# Mutational analysis of a nanobody designed against desulfoferrodoxin

Target, desulfoferrodoxin: MKFYICNHCGNIIAYVKSSGVPVVCCGEKMQELVPNTTDAAVEKHVPVIQIDGAKVTVTVGSAEHPMIPEHYIQWIALATRQGNQRKELEAGQKPQAEFMLCEGDEVEAAYAYCNLHGLWKAEP

Starting nanobody, numbered sequentially along the chain: QVQLVESGGGLVQAGGSLRLSCAVSGRTDSVILVGWFRQAPGKEREFVATIVWSEGDTLYADSVKGRFTISRDTAKNMVFLQMNSLKIEDTALYYCAVITPGGGIIGYIERFYNYWGQGTQVTVSS

The predicted pose of the binder on its target:
Amino acid sequence: MKFYICNHCGNIIAYVKSSGVPVVCCGEKMQELVPNTTDAAVEKHVPVIQIDGAKVTVTVGSAEHPMIPEHYIQWIALATRQGNQRKELEAGQKPQAEFMLCEGDEVEAAYAYCNLHGLWKAEP
Amino acid sequence: QVQLVESGGGLVQAGGSLRLSCAVSGRTDSVILVGWFRQAPGKEREFVATIVWSEGDTLYADSVKGRFTISRDTAKNMVFLQMNSLKIEDTALYYCAVITPGGGIIGYIERFYNYWGQGTQVTVSS
């Protein structure tokens, strides 16, 4: 699963379907958010995936990430074999999201977006 | 409501060091991030570094990582950029800027910075 950002306005997208043609936002091609590339505390940013039957809990990270307006986890996405889910967070909330899997589905990756330190990814 | 004054720019030889200062005044209780941006002649303004005012967490552009250090003194309402191992490519007009509350916040995106200083020139010579 790939995400893109406009470095001018902060719009973030993911393709439902990509044709290979770049999206232009604010006069420039949108930039891919490459996960796990920002020099910041890995233990606070890499998502921790806990699978309990059909319930998937994603916590950010093994050490708790801040949740203040200037520095927080804005959303968590779960990529699975059958699709994906995304949950938005607000400052003051726990840096955590819960997901339910349909029968026969499997977790492929979890993503977390920090408004200061960018995109972070973990695989089960 | 927030005013910013940069200082400490000048001429320096490649490999040298320089320390920039940013004095923050006015509604300083509304400041949430303070960043440095730079603009070389004929180029777009680019992100250099930012610091979270309340907790001191930082982010650096890849081009300056390991050479530049952003810091703040909350008692004096000052932000600093220590620039070491300077390169000719670091020549630019350096701006201090702040984010105050209002909408989404992404610390390396110029559009979210509401208040800007006038800039201080840094020139690196061989």

All structures and binding outcomes described here were computed, and none was tested by experiment.

## 1. L33->E

The CDR1 mutation L33->E gave a poorer predicted binder than the starting nanobody, which remained the parent sequence. The leucine had rested against target E70, whereas the variant could not be placed reliably on the target. Repulsion between the new carboxylate and that of E70 was a plausible cause, as was the loss of a nonpolar contact.

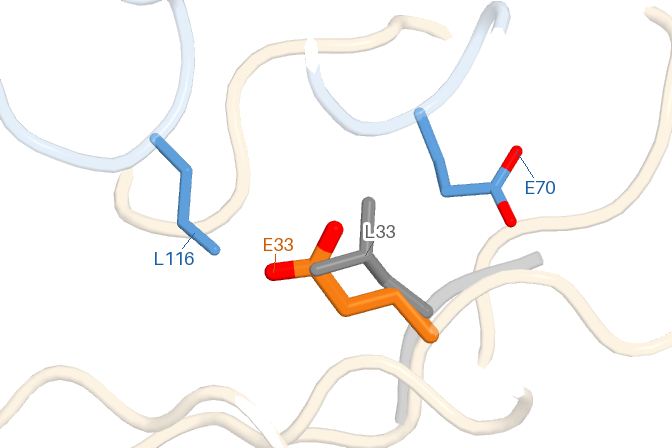
Binder L33->E near target E70 and L116, with the old side chain in gray, the new one in orange and target residues in blue. The close-ups each come from a single predicted structure, whose polar contacts are dashed; some don't hold up in repeat predictions, and the text doesn't count them.

## 2. Y108->T

With Y108->T in CDR3, the nanobody was a poorer predicted binder. The tyrosine had reached two strand residues of the target, lying against I5 and hydrogen bonding to Y113. No dependable model of the new complex emerged, so it could only be inferred that a short, β-branched side chain suited this loop position less well than a long one.

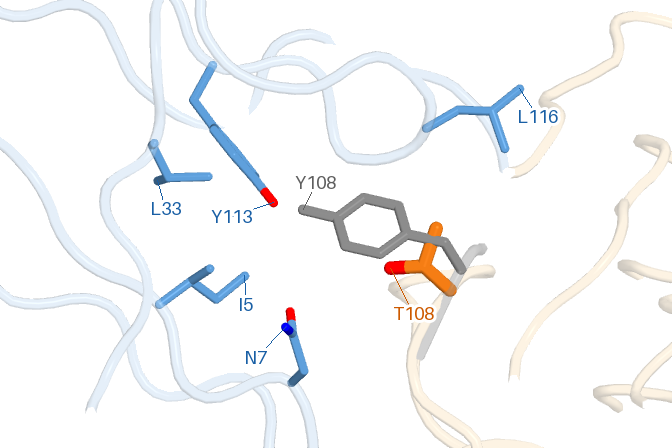
Binder Y108->T with target I5, N7, L33, Y113 and L116.

## 3. D57->L

Introducing D57->L into CDR2 produced a poorer predicted binder. The aspartate had both touched and hydrogen bonded to target H71, and without it the binding mode became uncertain. Leucine is similar in shape but has no side-chain oxygen, which suggested that this histidine was better served by a polar partner.

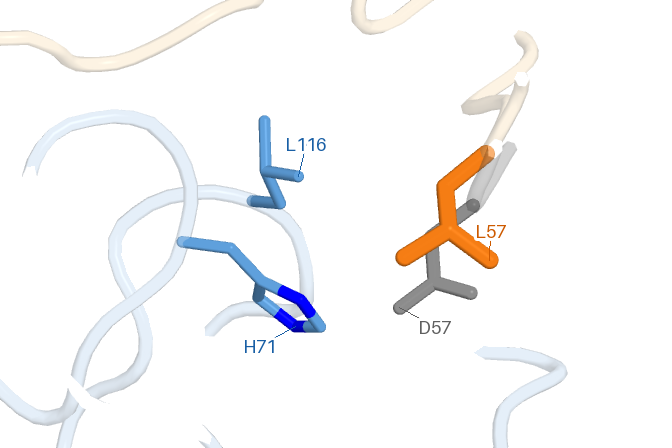
Binder D57->L beside target H71 and L116.

## 4. L33->V and L59->F

The variant combining L33->V in CDR1 with L59->F in CDR2 was a poorer predicted binder. In the parent sequence, binder L33 contacted target E70, and binder L59 lay against target L116 and H117. Both mutations kept a hydrophobic side chain but changed its shape, shortening one and enlarging the other. The variant had no well-defined placement, and the two effects could not be separated.

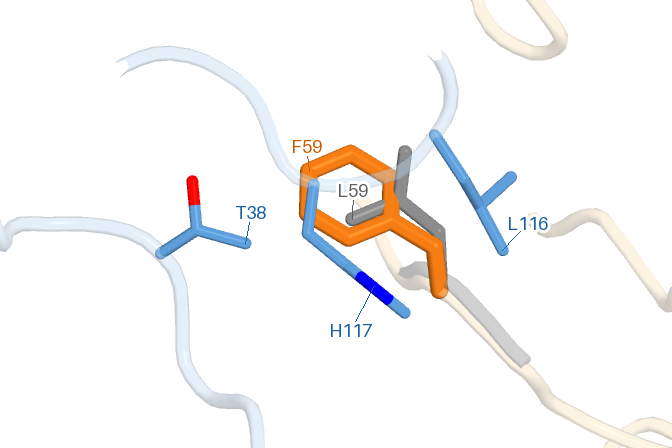
Binder L59->F near target T38, L116 and H117, with the variant superimposed on the pose of the parent sequence.

## 5. E55->V

A poorer predicted binder resulted from E55->V in CDR2. The glutamate had served two roles along a target loop, leaning on I68 and forming a hydrogen bond with H71. Valine is shorter and cannot form that bond, which may have accounted for the decline, although the modeled complex was too uncertain to show it.

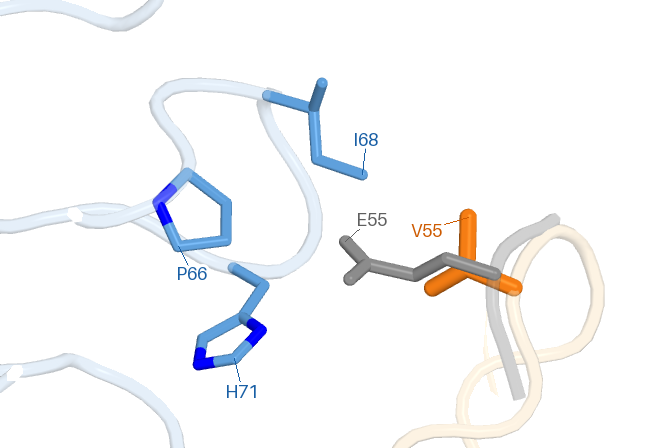
Binder E55->V next to target P66, I68 and H71.

## 6. G107->N

The CDR3 mutation G107->N made a better predicted binder, and this variant became the parent sequence. Asparagine preserved the glycine's main-chain hydrogen bond to the backbone of target N115, while adding a hydrogen bond to the backbone of target E70 and a contact with target L116. Elsewhere, binder E55 gained contact with target P66, and binder Y108 lost its hydrogen bond to target Y113. In this sequence context, the additions apparently outweighed the loss.

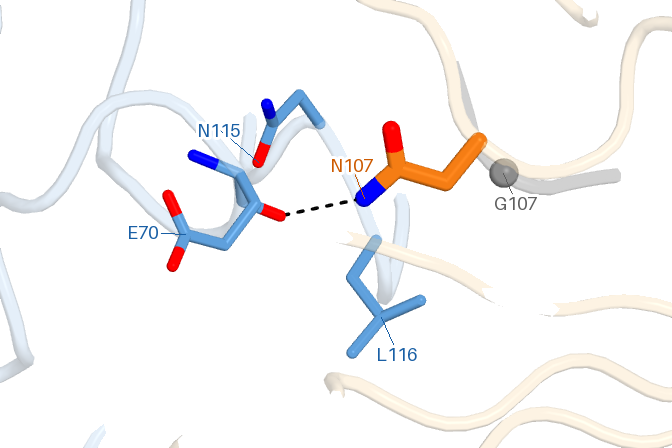
Binder G107->N among target E70, N115 and L116.

## 7. S54->N and I105->V

Together, S54->N in CDR2 and I105->V in CDR3 yielded a far poorer predicted binder. Binder S54 had hydrogen bonded to target E70, and the backbone of binder I105 to target Q74 and N115. The variant could not be positioned with confidence. Since asparagine can still donate a hydrogen bond and valine has the same backbone groups, the earlier contacts did not explain the size of the decline or identify the mutation responsible.

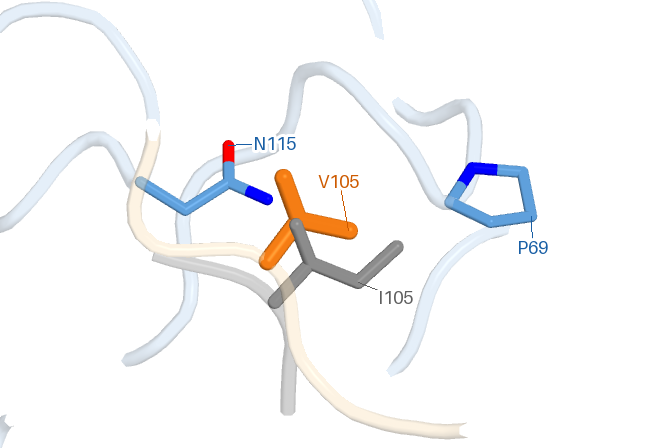
Binder I105->V with target P69 and N115.

## 8. I32->A

After I32->A in CDR1, predicted binding was essentially unchanged, and the parent sequence was retained. Alanine contacted target E70 as isoleucine had. The larger side chain therefore seemed to offer little here beyond what a methyl group supplied.

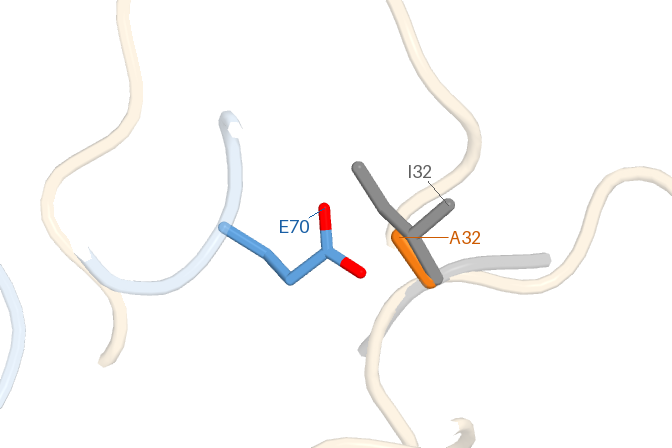
Binder I32->A beside target E70.

## 9. N107->I

The nanobody carrying N107->I in CDR3 was a far poorer predicted binder. Asparagine had bonded to the backbone of target E70 and touched target L116, while its main chain paired with target N115. No credible bound arrangement was found with isoleucine. Its bulky, β-branched side chain may have crowded a site where the two backbones approached closely, disturbing their pairing.

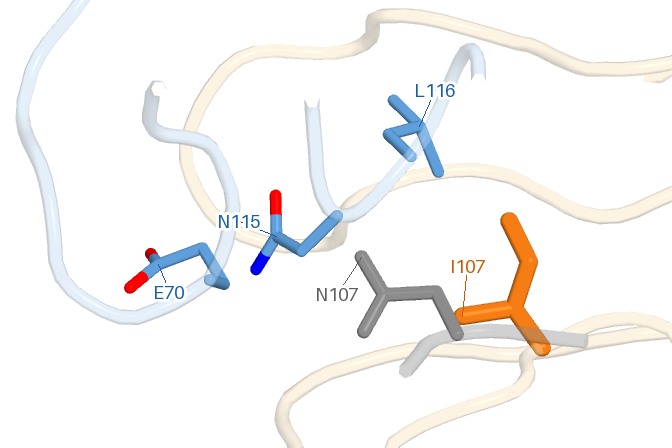
Binder N107->I among target E70, N115 and L116.

## 10. I106->L

The mutation I106->L in CDR3 led to a poorer predicted binder. Leucine kept the isoleucine's contact with target G10 and also reached target Y113, but the neighboring binder residue I105 lost its backbone hydrogen bond to target N115. Moving the side-chain branch point may have shifted the loop enough to cost more than the added packing returned.

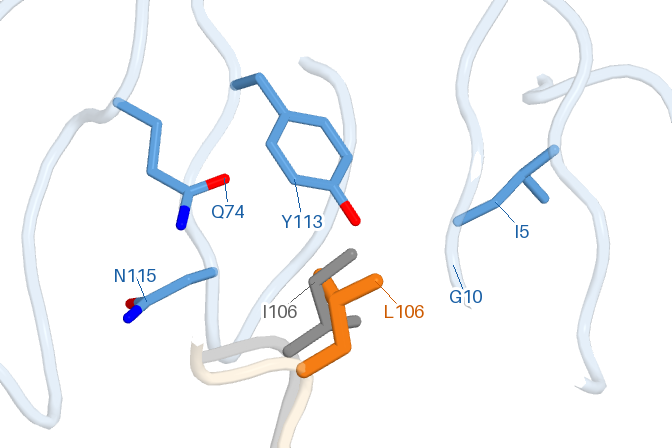
Binder I106->L with target I5, G10, Q74, Y113 and N115.

## 11. V52->L and I106->Y

Pairing V52->L in CDR2 with I106->Y in CDR3 gave a far poorer predicted binder. Binder V52 had sat against target E70, and binder I106 against target G10. Both replacements added bulk at existing contacts, so crowding was a reasonable inference. The variant lacked a trustworthy model, however, and neither mutation was examined alone.

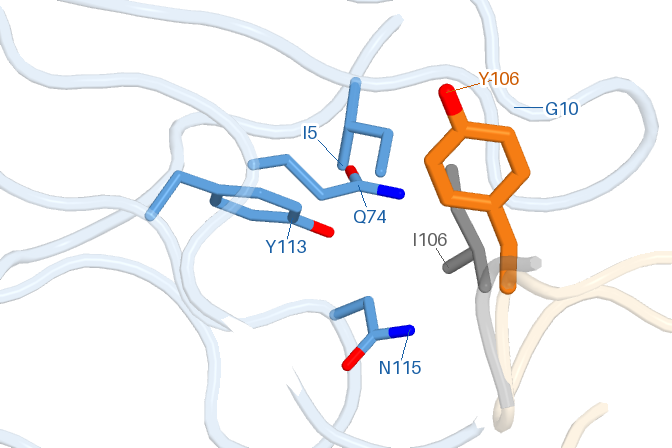
Binder I106->Y near target I5, G10, Q74, Y113 and N115.

## 12. I106->R

With I106->R in CDR3, the variant was a poorer predicted binder than the parent sequence. Isoleucine had fitted against target G10, whereas arginine only grazed target G10, I12, Q74 and Y113. A new contact between binder F112 and target C9 did not compensate. The partly hydrophobic surface around this target glycine appeared to suit the compact shape of isoleucine better than a long, charged side chain.

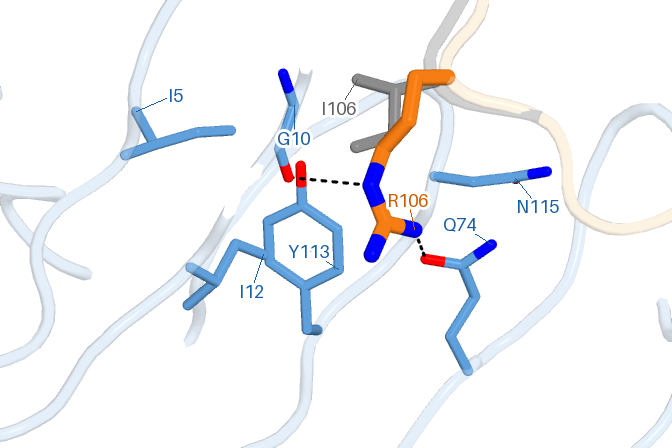
Binder I106->R with target I5, G10, I12, Q74, Y113 and N115.

## 13. L33->Y and R111->N

The mutations L33->Y in CDR1 and R111->N in CDR3 jointly produced a far poorer predicted binder. In the parent sequence, binder L33 only brushed target E70, and binder R111 lay against target C9. The orientation of the variant on the target was unresolved. Tyrosine may have been too large for its site, or asparagine too short to reach C9, but the experiment in modeling did not distinguish these possibilities.

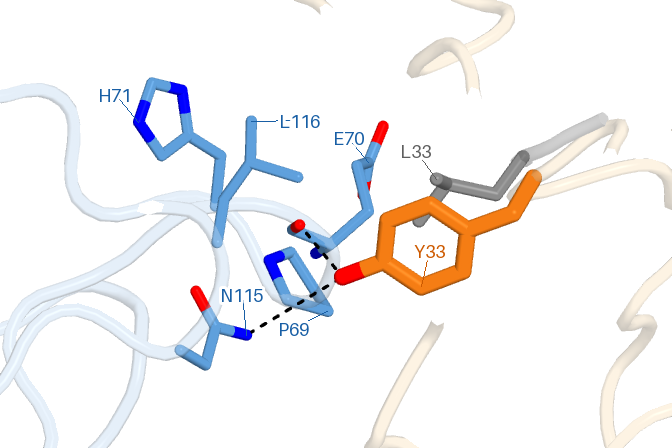
Binder L33->Y near target P69, E70, H71, N115 and L116.

## 14. E55->Q and I106->L

Combining E55->Q in CDR2 with I106->L in CDR3 made a poorer predicted binder. Glutamine reproduced the glutamate's contacts with target P66 and I68 and its hydrogen bond to target H71, and leucine stayed against target G10. Binder F112 gained contact with target C9, but the backbone of binder I105 lost its hydrogen bonds to target Q74 and N115. Because I106->L alone had caused a similar decline in variant 10, it was the likelier cause, and the effect of removing the charge at binder position 55 remained unclear.

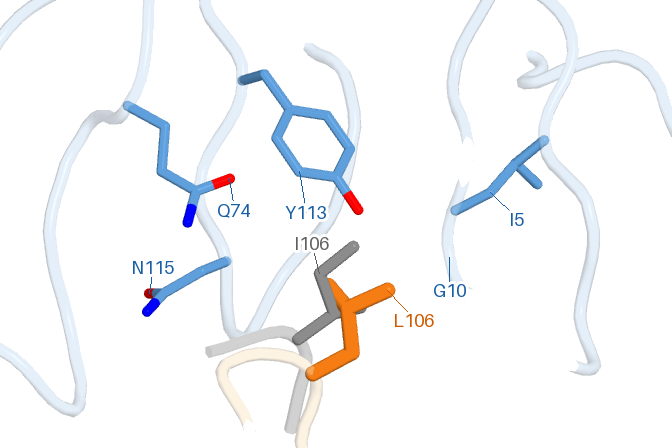
Binder I106->L beside target I5, G10, Q74, Y113 and N115.

## 15. I32->A and Y108->R

The variant with I32->A in CDR1 and Y108->R in CDR3 was a better predicted binder, and both mutations entered the parent sequence. Alanine maintained the contact with target E70. The tyrosine had by this stage made only glancing contacts with target I5, N7, L33 and Y113, and arginine merely skimmed target N7.

The clearer changes lay elsewhere. The backbone of binder G104 gained a hydrogen bond to target Y72 and binder I105 settled against target P69, although binder S54 lost its hydrogen bond to target E70. Since I32->A alone had been neutral in variant 8, the gain probably came from Y108->R or from the combination, perhaps through an adjustment of the CDR3 loop.

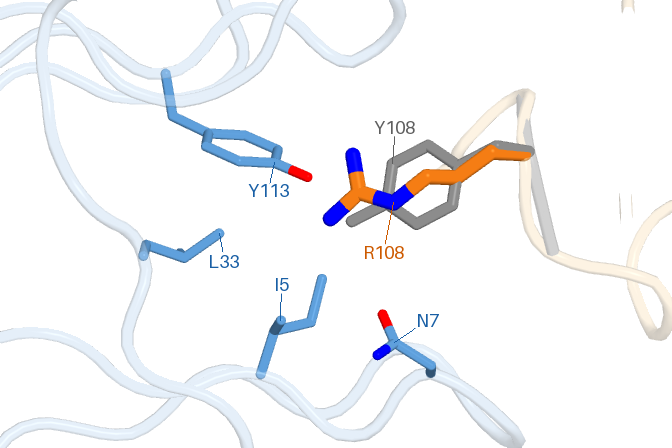
Binder Y108->R with target I5, N7, L33 and Y113.

## 16. L59->I

A far poorer predicted binder followed from L59->I in CDR2. Isoleucine retained the leucine's contact with target L116 and added target H117, and binder N107 gained a hydrogen bond to the backbone of target N115. However, binder G104 lost its backbone bond to target Y72, and binder I105 no longer lay against target P69 and E70. The β-branched side chain may have altered how the nanobody sat on the target, with the cost appearing in CDR3.

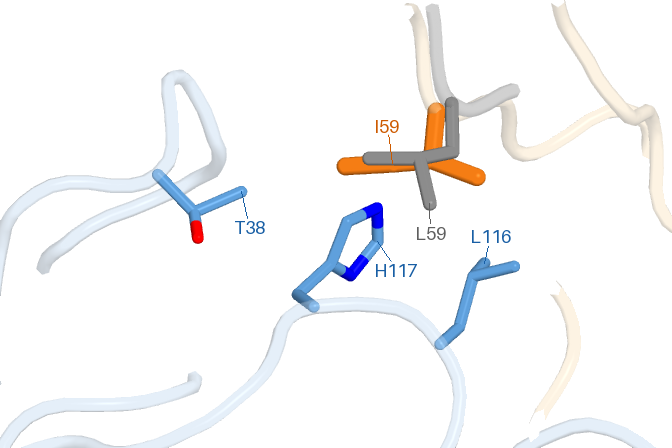
Binder L59->I next to target T38, L116 and H117.

## 17. L59->F

On its own, the CDR2 mutation L59->F gave a poorer predicted binder. The ring kept the contact with target L116 and extended to target T38, and binder S54 regained its hydrogen bond to target E70. Meanwhile, binder I105 lost contact with target P69, and binder N107 lost its bond to the backbone of target E70. As with isoleucine, extra local packing seemed to come at the expense of the CDR3 fit.

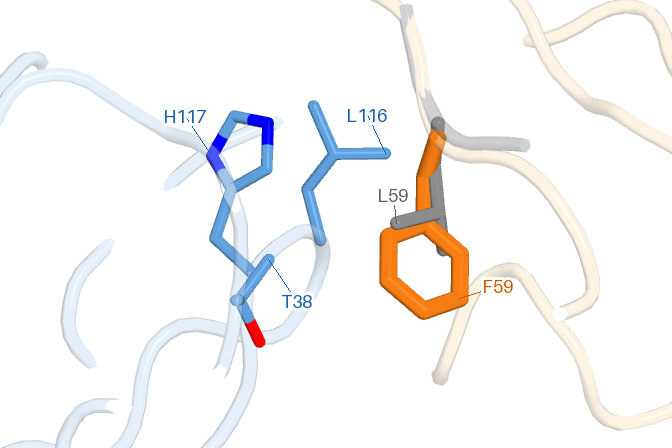
Binder L59->F next to target T38, L116 and H117.

## 18. N107->G

The CDR3 reversion N107->G yielded a better predicted binder and was carried forward. Glycine gave up the asparagine's interactions with target E70 and L116 but kept the main-chain pairing with target N115. In the framework, binder K65 gained a salt bridge to target D39.

The opposite mutation had been favorable in variant 6, before the binder acquired A32 and R108, so the preference at this position appeared to depend on context. The local contacts did not explain the reversal, although a more flexible loop may have permitted the placement that formed the salt bridge.

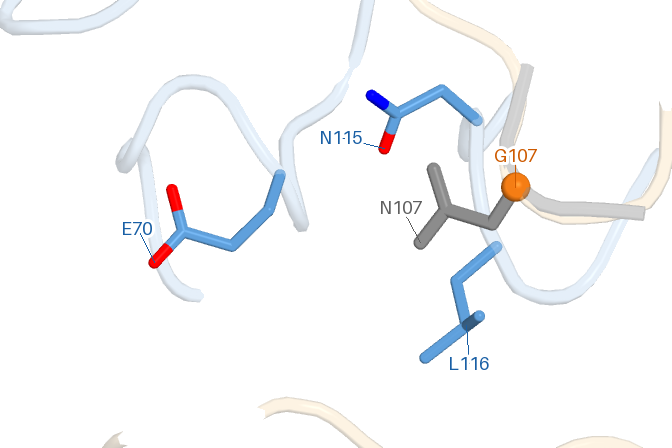
Binder N107->G among target E70, N115 and L116.

## Final design and predicted preferences of the target

Variant 18 was the best design overall: QVQLVESGGGLVQAGGSLRLSCAVSGRTDSVALVGWFRQAPGKEREFVATIVWSEGDTLYADSVKGRFTISRDTAKNMVFLQMNSLKIEDTALYYCAVITPGGGIIGRIERFYNYWGQGTQVTVSS

It differed from the starting nanobody only by I32->A and Y108->R, yet it was a far better predicted binder, and its interface was modeled with confidence.

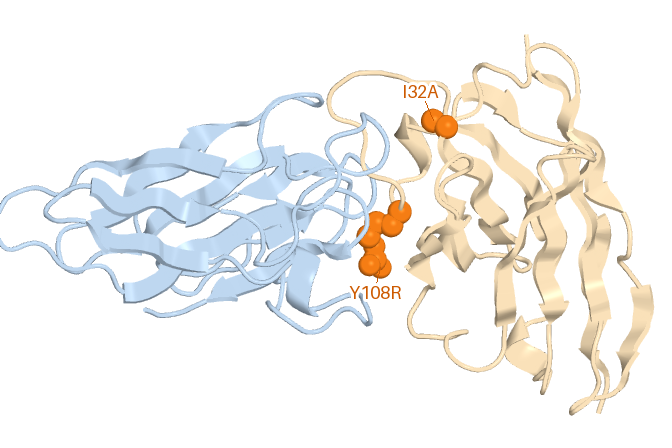
The whole final complex, with the target in pale blue, the binder in pale orange and the side chains that differ from the start as orange spheres.

The predictions favored a CDR3 held by backbone hydrogen bonds, from binder I105 to target Q74 and N115 and from binder G107 to target N115. Side-chain packing surrounded these bonds, with binder I105 on target P69 and E70, binder I106 on target G10, binder I109 on target N7 and C9, and binder R111 on target C9. Isoleucine was preferred to leucine or arginine at binder position 106. Position 107 accepted glycine or asparagine, with glycine preferred in the final context. At position 108, arginine was favored alongside A32 despite little direct contact, whereas threonine was unfavorable.

In CDR2, the models favored hydrogen-bonding side chains at binder positions 55 and 57, facing target H71, and leucine at position 59, against target L116. The backbone of binder T58 bonded to target H117, and framework K65 supplied a positive charge for target D39. Beside target E70, alanine sufficed at binder position 32, and no tested replacement improved on leucine at position 33.

The predictions argued against an acidic residue at binder position 33, hydrophobic replacements for the partners of target H71, and isoleucine at binder positions 59 or 107. They also disfavored added side-chain contacts when these came with a loss of the hydrogen bonds and packing that held CDR3 against the target.